Mutational analysis of a minibinder against a ferritin-like protein

The target is a bacterial ferritin-like domain-containing protein.

Target sequence: MNAQKERELLVMGLEKLLRKQNKIVDDYRALAEILEGIPVGLLLDWVVIEQEAHHTLLINIIHALKQTAQKGSEHGADGVETERETVLCWVKRLRTKEQAVVAACHSLKSQACWENGEVADAFMDALVMDSEKHQRLLLAVEKAIEHIMMSRPQ

Starting minibinder sequence: NSFDFRRALEQQLGYQQKASTVLAKAYTQIKEQYKEVKKEYEEKKKKGEDSEEEEKQVEALEKLLKEIKKLMKQSKDAIKALKALLA

Computed backbone of the complex, before any changes:
């Protein structure tokens, strides 16, 4: 096994995870804006804060790893429609994207040649746990939206 | 530069404290919504009116409040752990 090649593959995998996280954060922010003023919307604000914390920590790790190698990559944008029926579709889509993050974390954990394996393991486990928390919360939010009028009758 | 664990932990503590505040605000507002829907449900039930919709709303809000309480405890535990690591 080539240690430099394994590090390069790890960095590429983490950058792919970062791009997935960026898209998720953007989607959560858009949903939180749509639900502004509705009590359930505050739960989306909470998720955004957690995603920002994960994003910051992931950037720090990638940056530290890239101190021995160089260069990152970038990505394009998504469009979003804003209707109440669309909100339920967004919540379901966000759950699917969170599941993809879990799969990426498991793949990175199994392939990683981490210099500090205990810390990396704990970090990937924390990302998986937080994603699973978000998925359970999104299911509860989905039911709340389906059965509850979140705005004034008009 | 090398990974600055102390600065990273301080950043994570800041995020968790902010998150804890927002979560508590969400709990309070959703609990008030729950109280209103539960009152409406109980009034309809006393009158013998169809309250099936209100019952489903009460159940959904109860489940949501339970999930939020779990998250609030986890957030408090995370803050305590982060403070201990920074001490």
């Amino acid at each position: 096994m080539n240690a430099q090649k394994e590090r390069e593959l790890l960095v590429m995998g983490l950058e792919k995870l970062l791009r997935k996280q960026n898209k998720i954060v953007d989607d959560y922010r858009a949903l939180a804006e749509i639900l502004e003023g509705i009590p359930v919307g505050l739960l989306l604000d909470w998720v955004v804060i957690e995603q920002e914390a994960h994003h910051t920590l992931l950037i720090n790790i990638i940056h530290a790893l890239k101190q021995t190698a160089q260069k990152g990559s970038e990505h394009g944008a998504d469009g979003v429609e804003t209707e109440r029926e669309t909100v339920l579709c967004w919540v379901k889509r966000l759950r699917t994207k969170e599941q993809a993050v879990v799969a990426a974390c498991h793949s990175l954990k199994s392939q990683a040649c981490w210099e500090n394996g205990e810390v990396a393991d704990a970090f990937m486990d924390a990302l998986v746990m937080d994603s699973e928390k978000h998925q359970r919360l999104l299911l509860a939010v989905e039911k709340a939206i389906e059965h509850i009028m979140m705005s004034r009758p008009q | 530069n090398s990974f600055d664990f102390r600065r990273a932990l301080e950043q994570q503590l800041g995020y968790q404290q902010k998150a804890s505040t927002v979560l508590a605000k969400a709990y309070t507002q959703i609990k008030e919504q729950y109280k209103e829907v539960k009152k409406e449900y109980e009034e309809k039930k006393k009158k013998g009116e169809d309250s099936e919709e209100e019952e489903k709303q009460v159940e959904a809000l109860e489940k949501l409040l339970k999930e939020i309480k779990k998250l609030m405890k986890q957030s408090k535990d995370a803050i305590k752990a982060l403070k201990a690591l920074l001490a």

All structures and effects on binding described here come from computation, not from measurement.

The first round introduces p.Ala19Gly into the first helix of the binder, where Ala19 rests against target Ile49. After this mutation the predicted affinity is higher, and the variant becomes the incumbent, the design on which further mutations are made. Gly19 only grazes target Trp46 and Ile49. Glycine usually destabilizes a helix, and the contacts do not explain the gain, although removing the methyl group may let the helix settle more comfortably against these bulky residues.

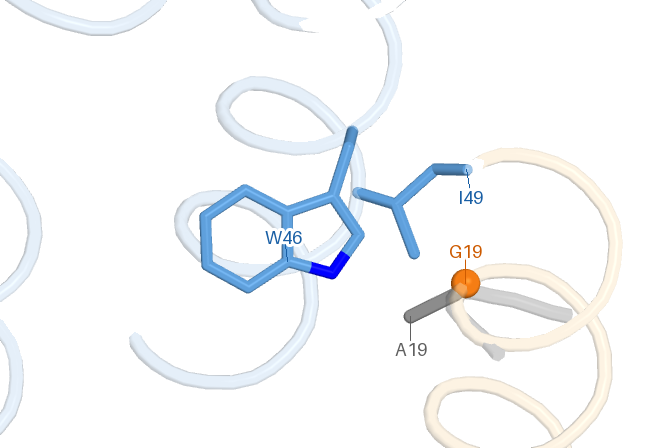
The p.Ala19Gly site beside target Trp46 and Ile49, with the old side chain in gray, the new residue in orange and target residues in blue. Dashes in these pictures mark polar contacts in a single prediction; the text goes by what most predictions agree on, which may be fewer bonds.

The second round combines p.Gln12Glu and p.Leu23Met, both in the first helix. Binder Gln12 hydrogen-bonds to the backbone of target Ala53, and binder Leu23 lies against target Trp46. With the pair installed, the design is predicted to be a far inferior binder, and the incumbent stands. Met23 still meets Trp46, but Glu12 forms a salt bridge with target Lys97, and the binder shifts, losing contacts with target Leu43 and His147. A charged glutamate cannot donate a hydrogen bond as glutamine can, which may explain the shift, though methionine could share the blame.

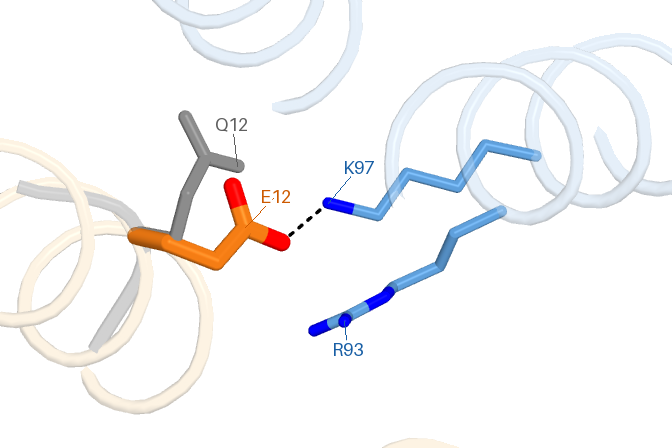
The p.Gln12Glu site with target Arg93 and Lys97, the old binder superimposed on the new pose.

The third round tests p.Lys25Leu, at a first-helix position that touches target Leu42. The mutation is expected to leave the binder about as potent as the incumbent and is not retained. Leu25 touches the same residue, suggesting that the hydrocarbon portion of lysine already supplies what this contact needs.

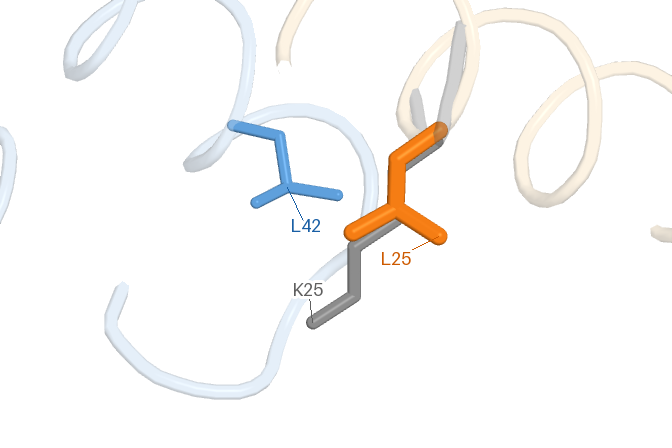
The p.Lys25Leu site beside target Leu42.

The fourth round pairs p.Ala8Trp with p.Lys18Ser. In the binder's first helix, Ala8 brushes target Asn60 and Lys18 lies against target Ile49. With these mutations the computed affinity falls sharply, and both are discarded. Trp8 reaches target Leu57, but Ser18 scarcely meets Ile49, and binder Gln57 loses a hydrogen bond to target Ser151. Uncovering Ile49 or accommodating the large indole ring could each be costly.

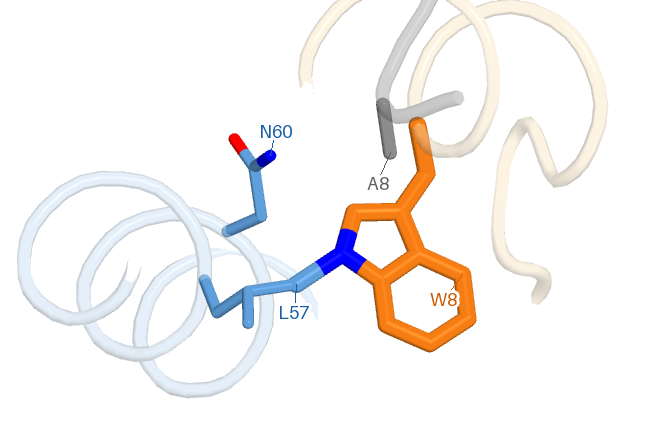
The p.Ala8Trp site with target Leu57 and Asn60.

The fifth round brings together p.Ser2Asn, p.Tyr15Phe and p.Ala60Val. Ser2, in the binder's N-terminal loop, lightly touches target Ala64. Tyr15, in the first helix, sits among target Ile49, Glu52, Ala53 and Thr56 and hydrogen-bonds to the threonine, while Ala60, in the second helix, skims target Lys143, Ala144 and His147. After these mutations the modelled affinity is higher, and all three pass into the incumbent. Asn2 remains peripheral, Phe15 keeps the ring's packing without the hydrogen bond, and Val60 now sits firmly against the residues that alanine only skimmed. Better filling at position 60 is a plausible cause, but its effect is not isolated.

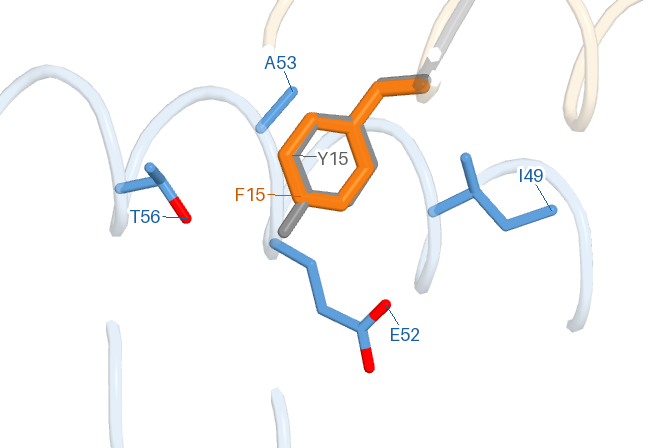
The p.Tyr15Phe site among target Ile49, Glu52, Ala53 and Thr56.

The sixth round makes p.Ala8Val, p.Leu64Phe and p.Leu71Lys. Binder Ala8 lies at the edge of target Leu57 and Asn60. In the second helix, Leu64 contacts target Leu43 and Ala140, and Leu71 contacts target Trp46, Lys133 and Leu137. With these installed, the design is predicted to prove a much poorer binder and is set aside. It cannot be placed reliably on the target, so its new contacts are unknown. Phenylalanine may crowd a site suited to leucine, and lysine would bring a charge into largely nonpolar surroundings near target Lys133.

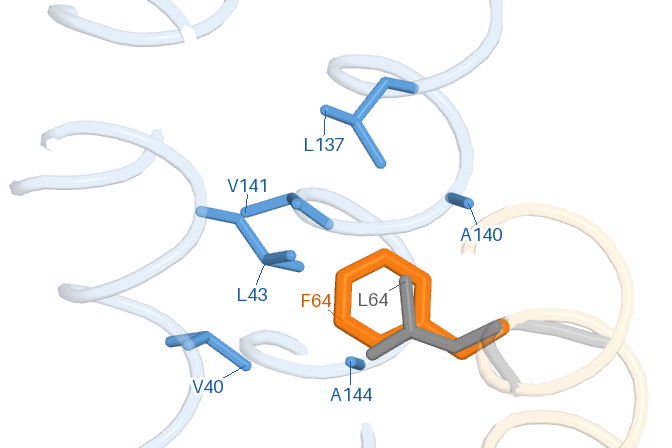
The p.Leu64Phe site, overlaid on the earlier design's pose, with target Val40, Leu43, Leu137, Ala140, Val141 and Ala144.

The seventh round comprises p.Gln11Arg, p.Phe15Val and p.Leu61Tyr. Binder Gln11 hydrogen-bonds to target Asn60, Phe15 covers the target patch from Ile49 to Thr56, and Leu61, in the second helix, meets target Ile148. In the prediction, the combination renders the binder far less potent than the incumbent, which is kept. Arg11 lies against target Thr56 without the bond to Asn60, Val15 reaches only target Ile49 and Ala53, and Tyr61 stays on Ile148. Binder Phe3 also loses target Leu57 and Ile61, and binder Gln12 loses its backbone hydrogen bond. Together the mutations appear to loosen the binder's N-terminal end.

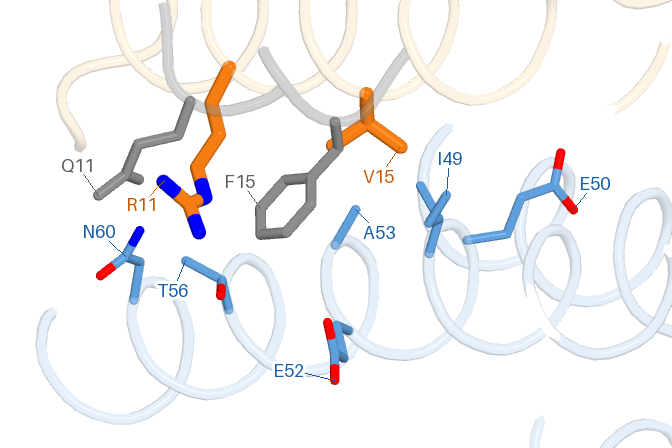
The p.Phe15Val and p.Gln11Arg sites with target Ile49, Glu50, Glu52, Ala53, Thr56 and Asn60.

The eighth round applies p.Gln12Val alone, replacing the amide that bonds to the backbone of target Ala53. With this mutation the predicted affinity drops steeply, and Gln12 is retained. Val12 makes nonpolar contact with target Ala53 and Leu57, yet binder Phe3 again parts from target Leu57 and Ile61, and binder Gln11 no longer bonds to target Asn60. The glutamine probably holds this whole segment in register, a reading consistent with the earlier glutamate variant.

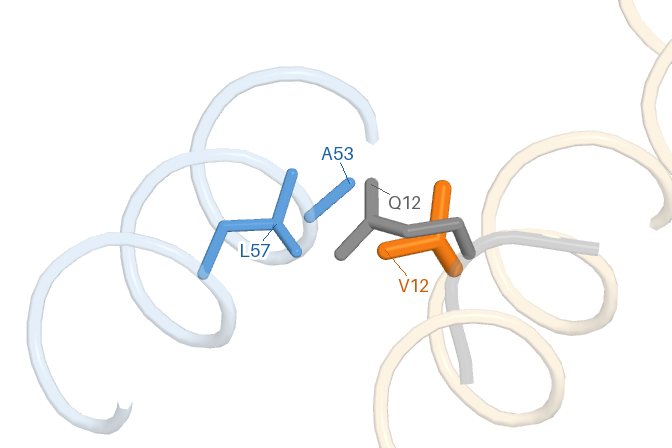
The p.Gln12Val site beside target Ala53 and Leu57.

The ninth round joins p.Ile30Asn in the first helix with p.Gln74Asp in the second. Ile30 rests on target Pro39, Val40 and Leu43, while Gln74 only just reaches target Lys133. After the two mutations the computed affinity is higher, and this variant becomes the incumbent. Asn30 keeps contact with Pro39 and hydrogen-bonds to its backbone, and Asp74 forms a salt bridge with Lys133. Elsewhere, binder Val22 gains contact with target Asp45, and binder Gln57 loses its packing against target His147. The new polar interactions may outweigh the lost packing, but neither mutation can be credited alone.

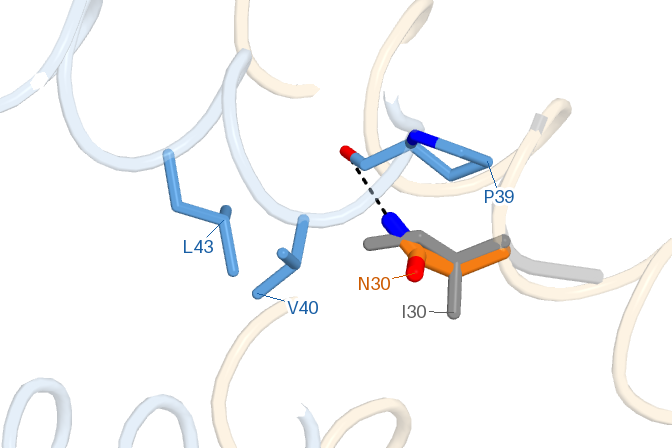
The p.Ile30Asn site with target Pro39, Val40 and Leu43.

The tenth round introduces p.Phe15Glu and p.Asn30Tyr, replacing the ring that lies over target Ile49, Glu52, Ala53 and Thr56 and the amide that bonds to target Pro39. With both installed, the design is expected to be a greatly inferior binder, and neither is kept. No dependable binding arrangement emerges. Glu15 would put a negative charge on a partly nonpolar patch beside target Glu52, and Tyr30 would probably forfeit the backbone bond, so either could be responsible.

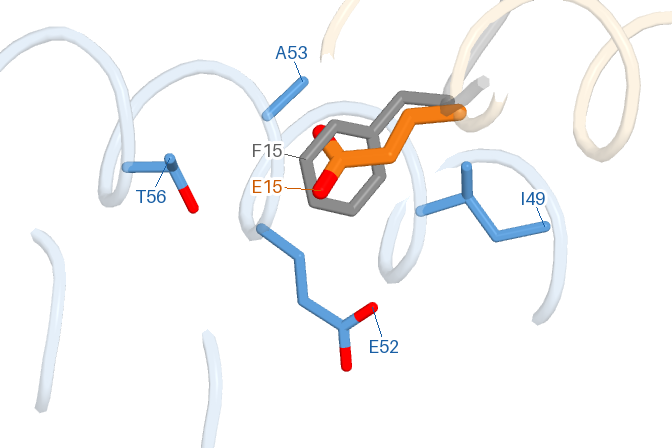
The p.Phe15Glu site, overlaid on the earlier design's pose, with target Ile49, Glu52, Ala53 and Thr56.

The eleventh round tests p.Gln29Ala, where the first-helix glutamine contacts target Pro39 and Leu42. The mutation is predicted to leave the binder about equally potent, and the incumbent is unchanged. Ala29 retains only Pro39. Binder Lys25 also loses Leu42, while binder Gln33 picks up Pro39. The long side chain seems dispensable, perhaps because its neighbour compensates.

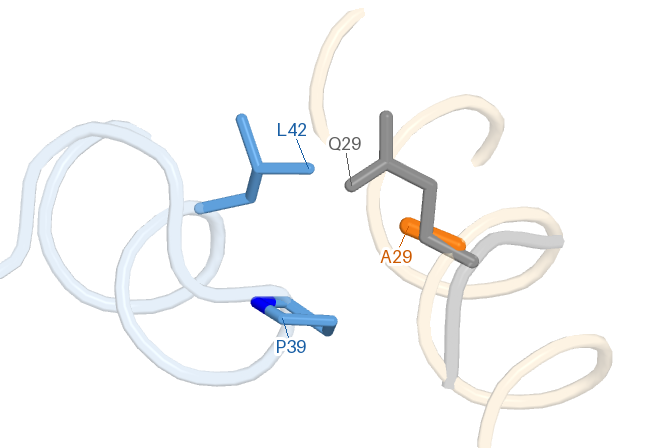
The p.Gln29Ala site beside target Pro39 and Leu42.

The twelfth round makes p.Ala8Thr, at the alanine that lightly touches target Leu57 and Asn60. With threonine, the modelled affinity stays roughly where it was, and Ala8 remains. Thr8 hydrogen-bonds to Asn60, but a bond at the rim of an interface may do little more than replace one made with water.

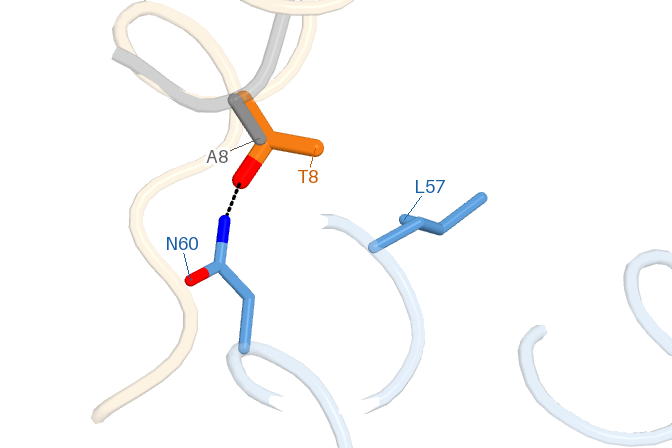
The p.Ala8Thr site with target Leu57 and Asn60.

The thirteenth round examines p.Val37Leu, farther along the first helix, where valine leans on target Arg152. After the mutation the predicted affinity is much the same, and it is not adopted. Leu37 makes only glancing contact with target Ile148 and Arg152, which suggests that close packing here contributes little.

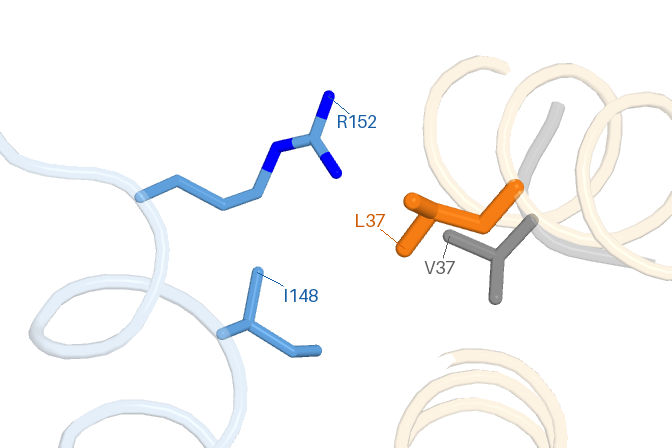
The p.Val37Leu site beside target Ile148 and Arg152.

The fourteenth round combines p.Ala8Thr, p.Lys18Arg and p.Lys73Ala. Binder Ala8 grazes target Leu57 and Asn60, Lys18 lies on target Ile49, and Lys73, in the second helix, has no persistent partner on the target. With all three installed, the design is computed to be a roughly equivalent binder, and the incumbent stays. Thr8 again bonds to Asn60, Arg18 keeps Ile49 while adding a salt bridge to target Glu52, and Ala73 remains unengaged. The cost of removing water from these polar groups may offset their new interactions.

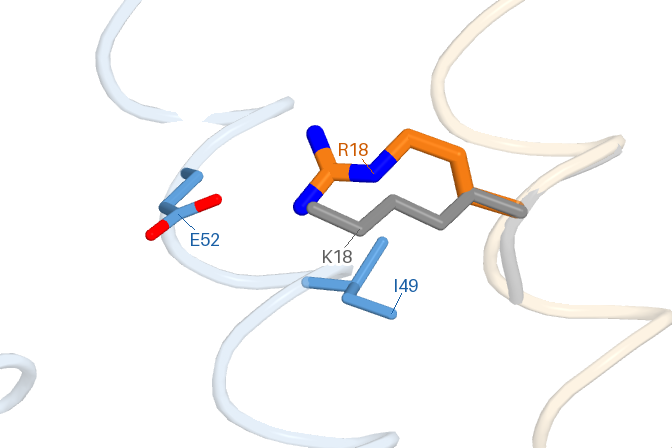
The p.Lys18Arg site with target Ile49 and Glu52.

The fifteenth round introduces p.Gln16Glu, at a first-helix glutamine that faintly touches target Glu50. The mutation is predicted to render the binder less potent than the incumbent and is rejected. Glu16 makes no lasting contact with the target, most likely because its carboxylate and that of Glu50 repel each other.

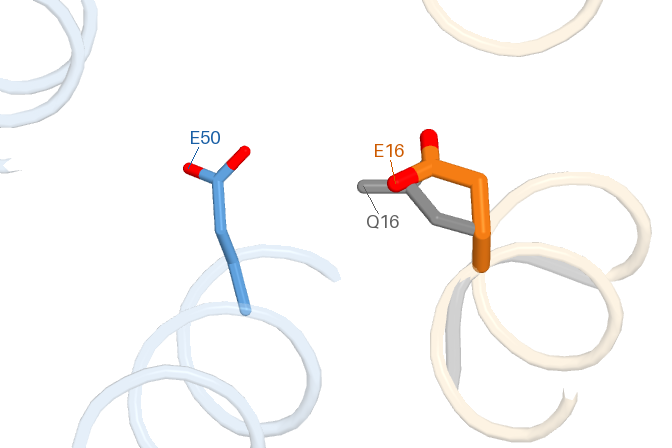
The p.Gln16Glu site near target Glu50.

The best design overall is the incumbent from the ninth round, carrying p.Ser2Asn, p.Tyr15Phe, p.Ala19Gly, p.Ile30Asn, p.Ala60Val and p.Gln74Asp. It is predicted to bind far better than the starting design, and its interface is modelled with confidence.

Final sequence: NNFDFRRALEQQLGFQQKGSTVLAKAYTQNKEQYKEVKKEYEEKKKKGEDSEEEEKQVEVLEKLLKEIKKLMKDSKDAIKALKALLA

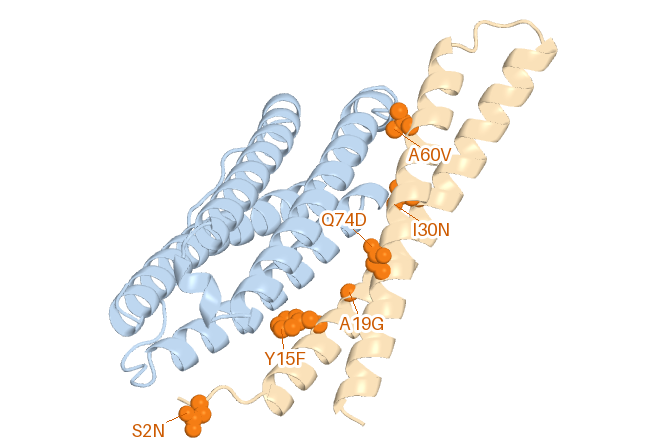
The whole final complex, with the target in pale blue, the binder in pale orange and the side chains that differ from the start as orange spheres.

Taken together, the predictions favor a binder that lays nonpolar side chains from two helices along the target. In the best model, binder Val22, Leu23, Ala26, Leu64, Ile68 and Leu71 cover the surface around target Leu43 and Trp46, binder Val60 and Leu61 reach the region of target Ala144 and Ile148, and binder Phe3 covers target Leu57 and Ile61. The clearest single-position preferences are for glycine at 19, glutamine at 12 to bond with the target backbone, and neutral glutamine over glutamate at 16. Evidence from combined mutations also favors an aromatic ring at 15, valine at 60, asparagine at 30 and aspartate at 74, opposite target Lys133.

The predictions argue against acidic residues at binder positions 12, 15 and 16, and against changes that loosen Phe3, Gln11 and Gln12. Less certainly, they discourage a small residue at 15 or 18, a bulky ring at 8 or 64, and a charge at 71. Extra polar bonds from positions 8 and 18, like the substitutions tried at 25, 29 and 37, bring no clear predicted gain.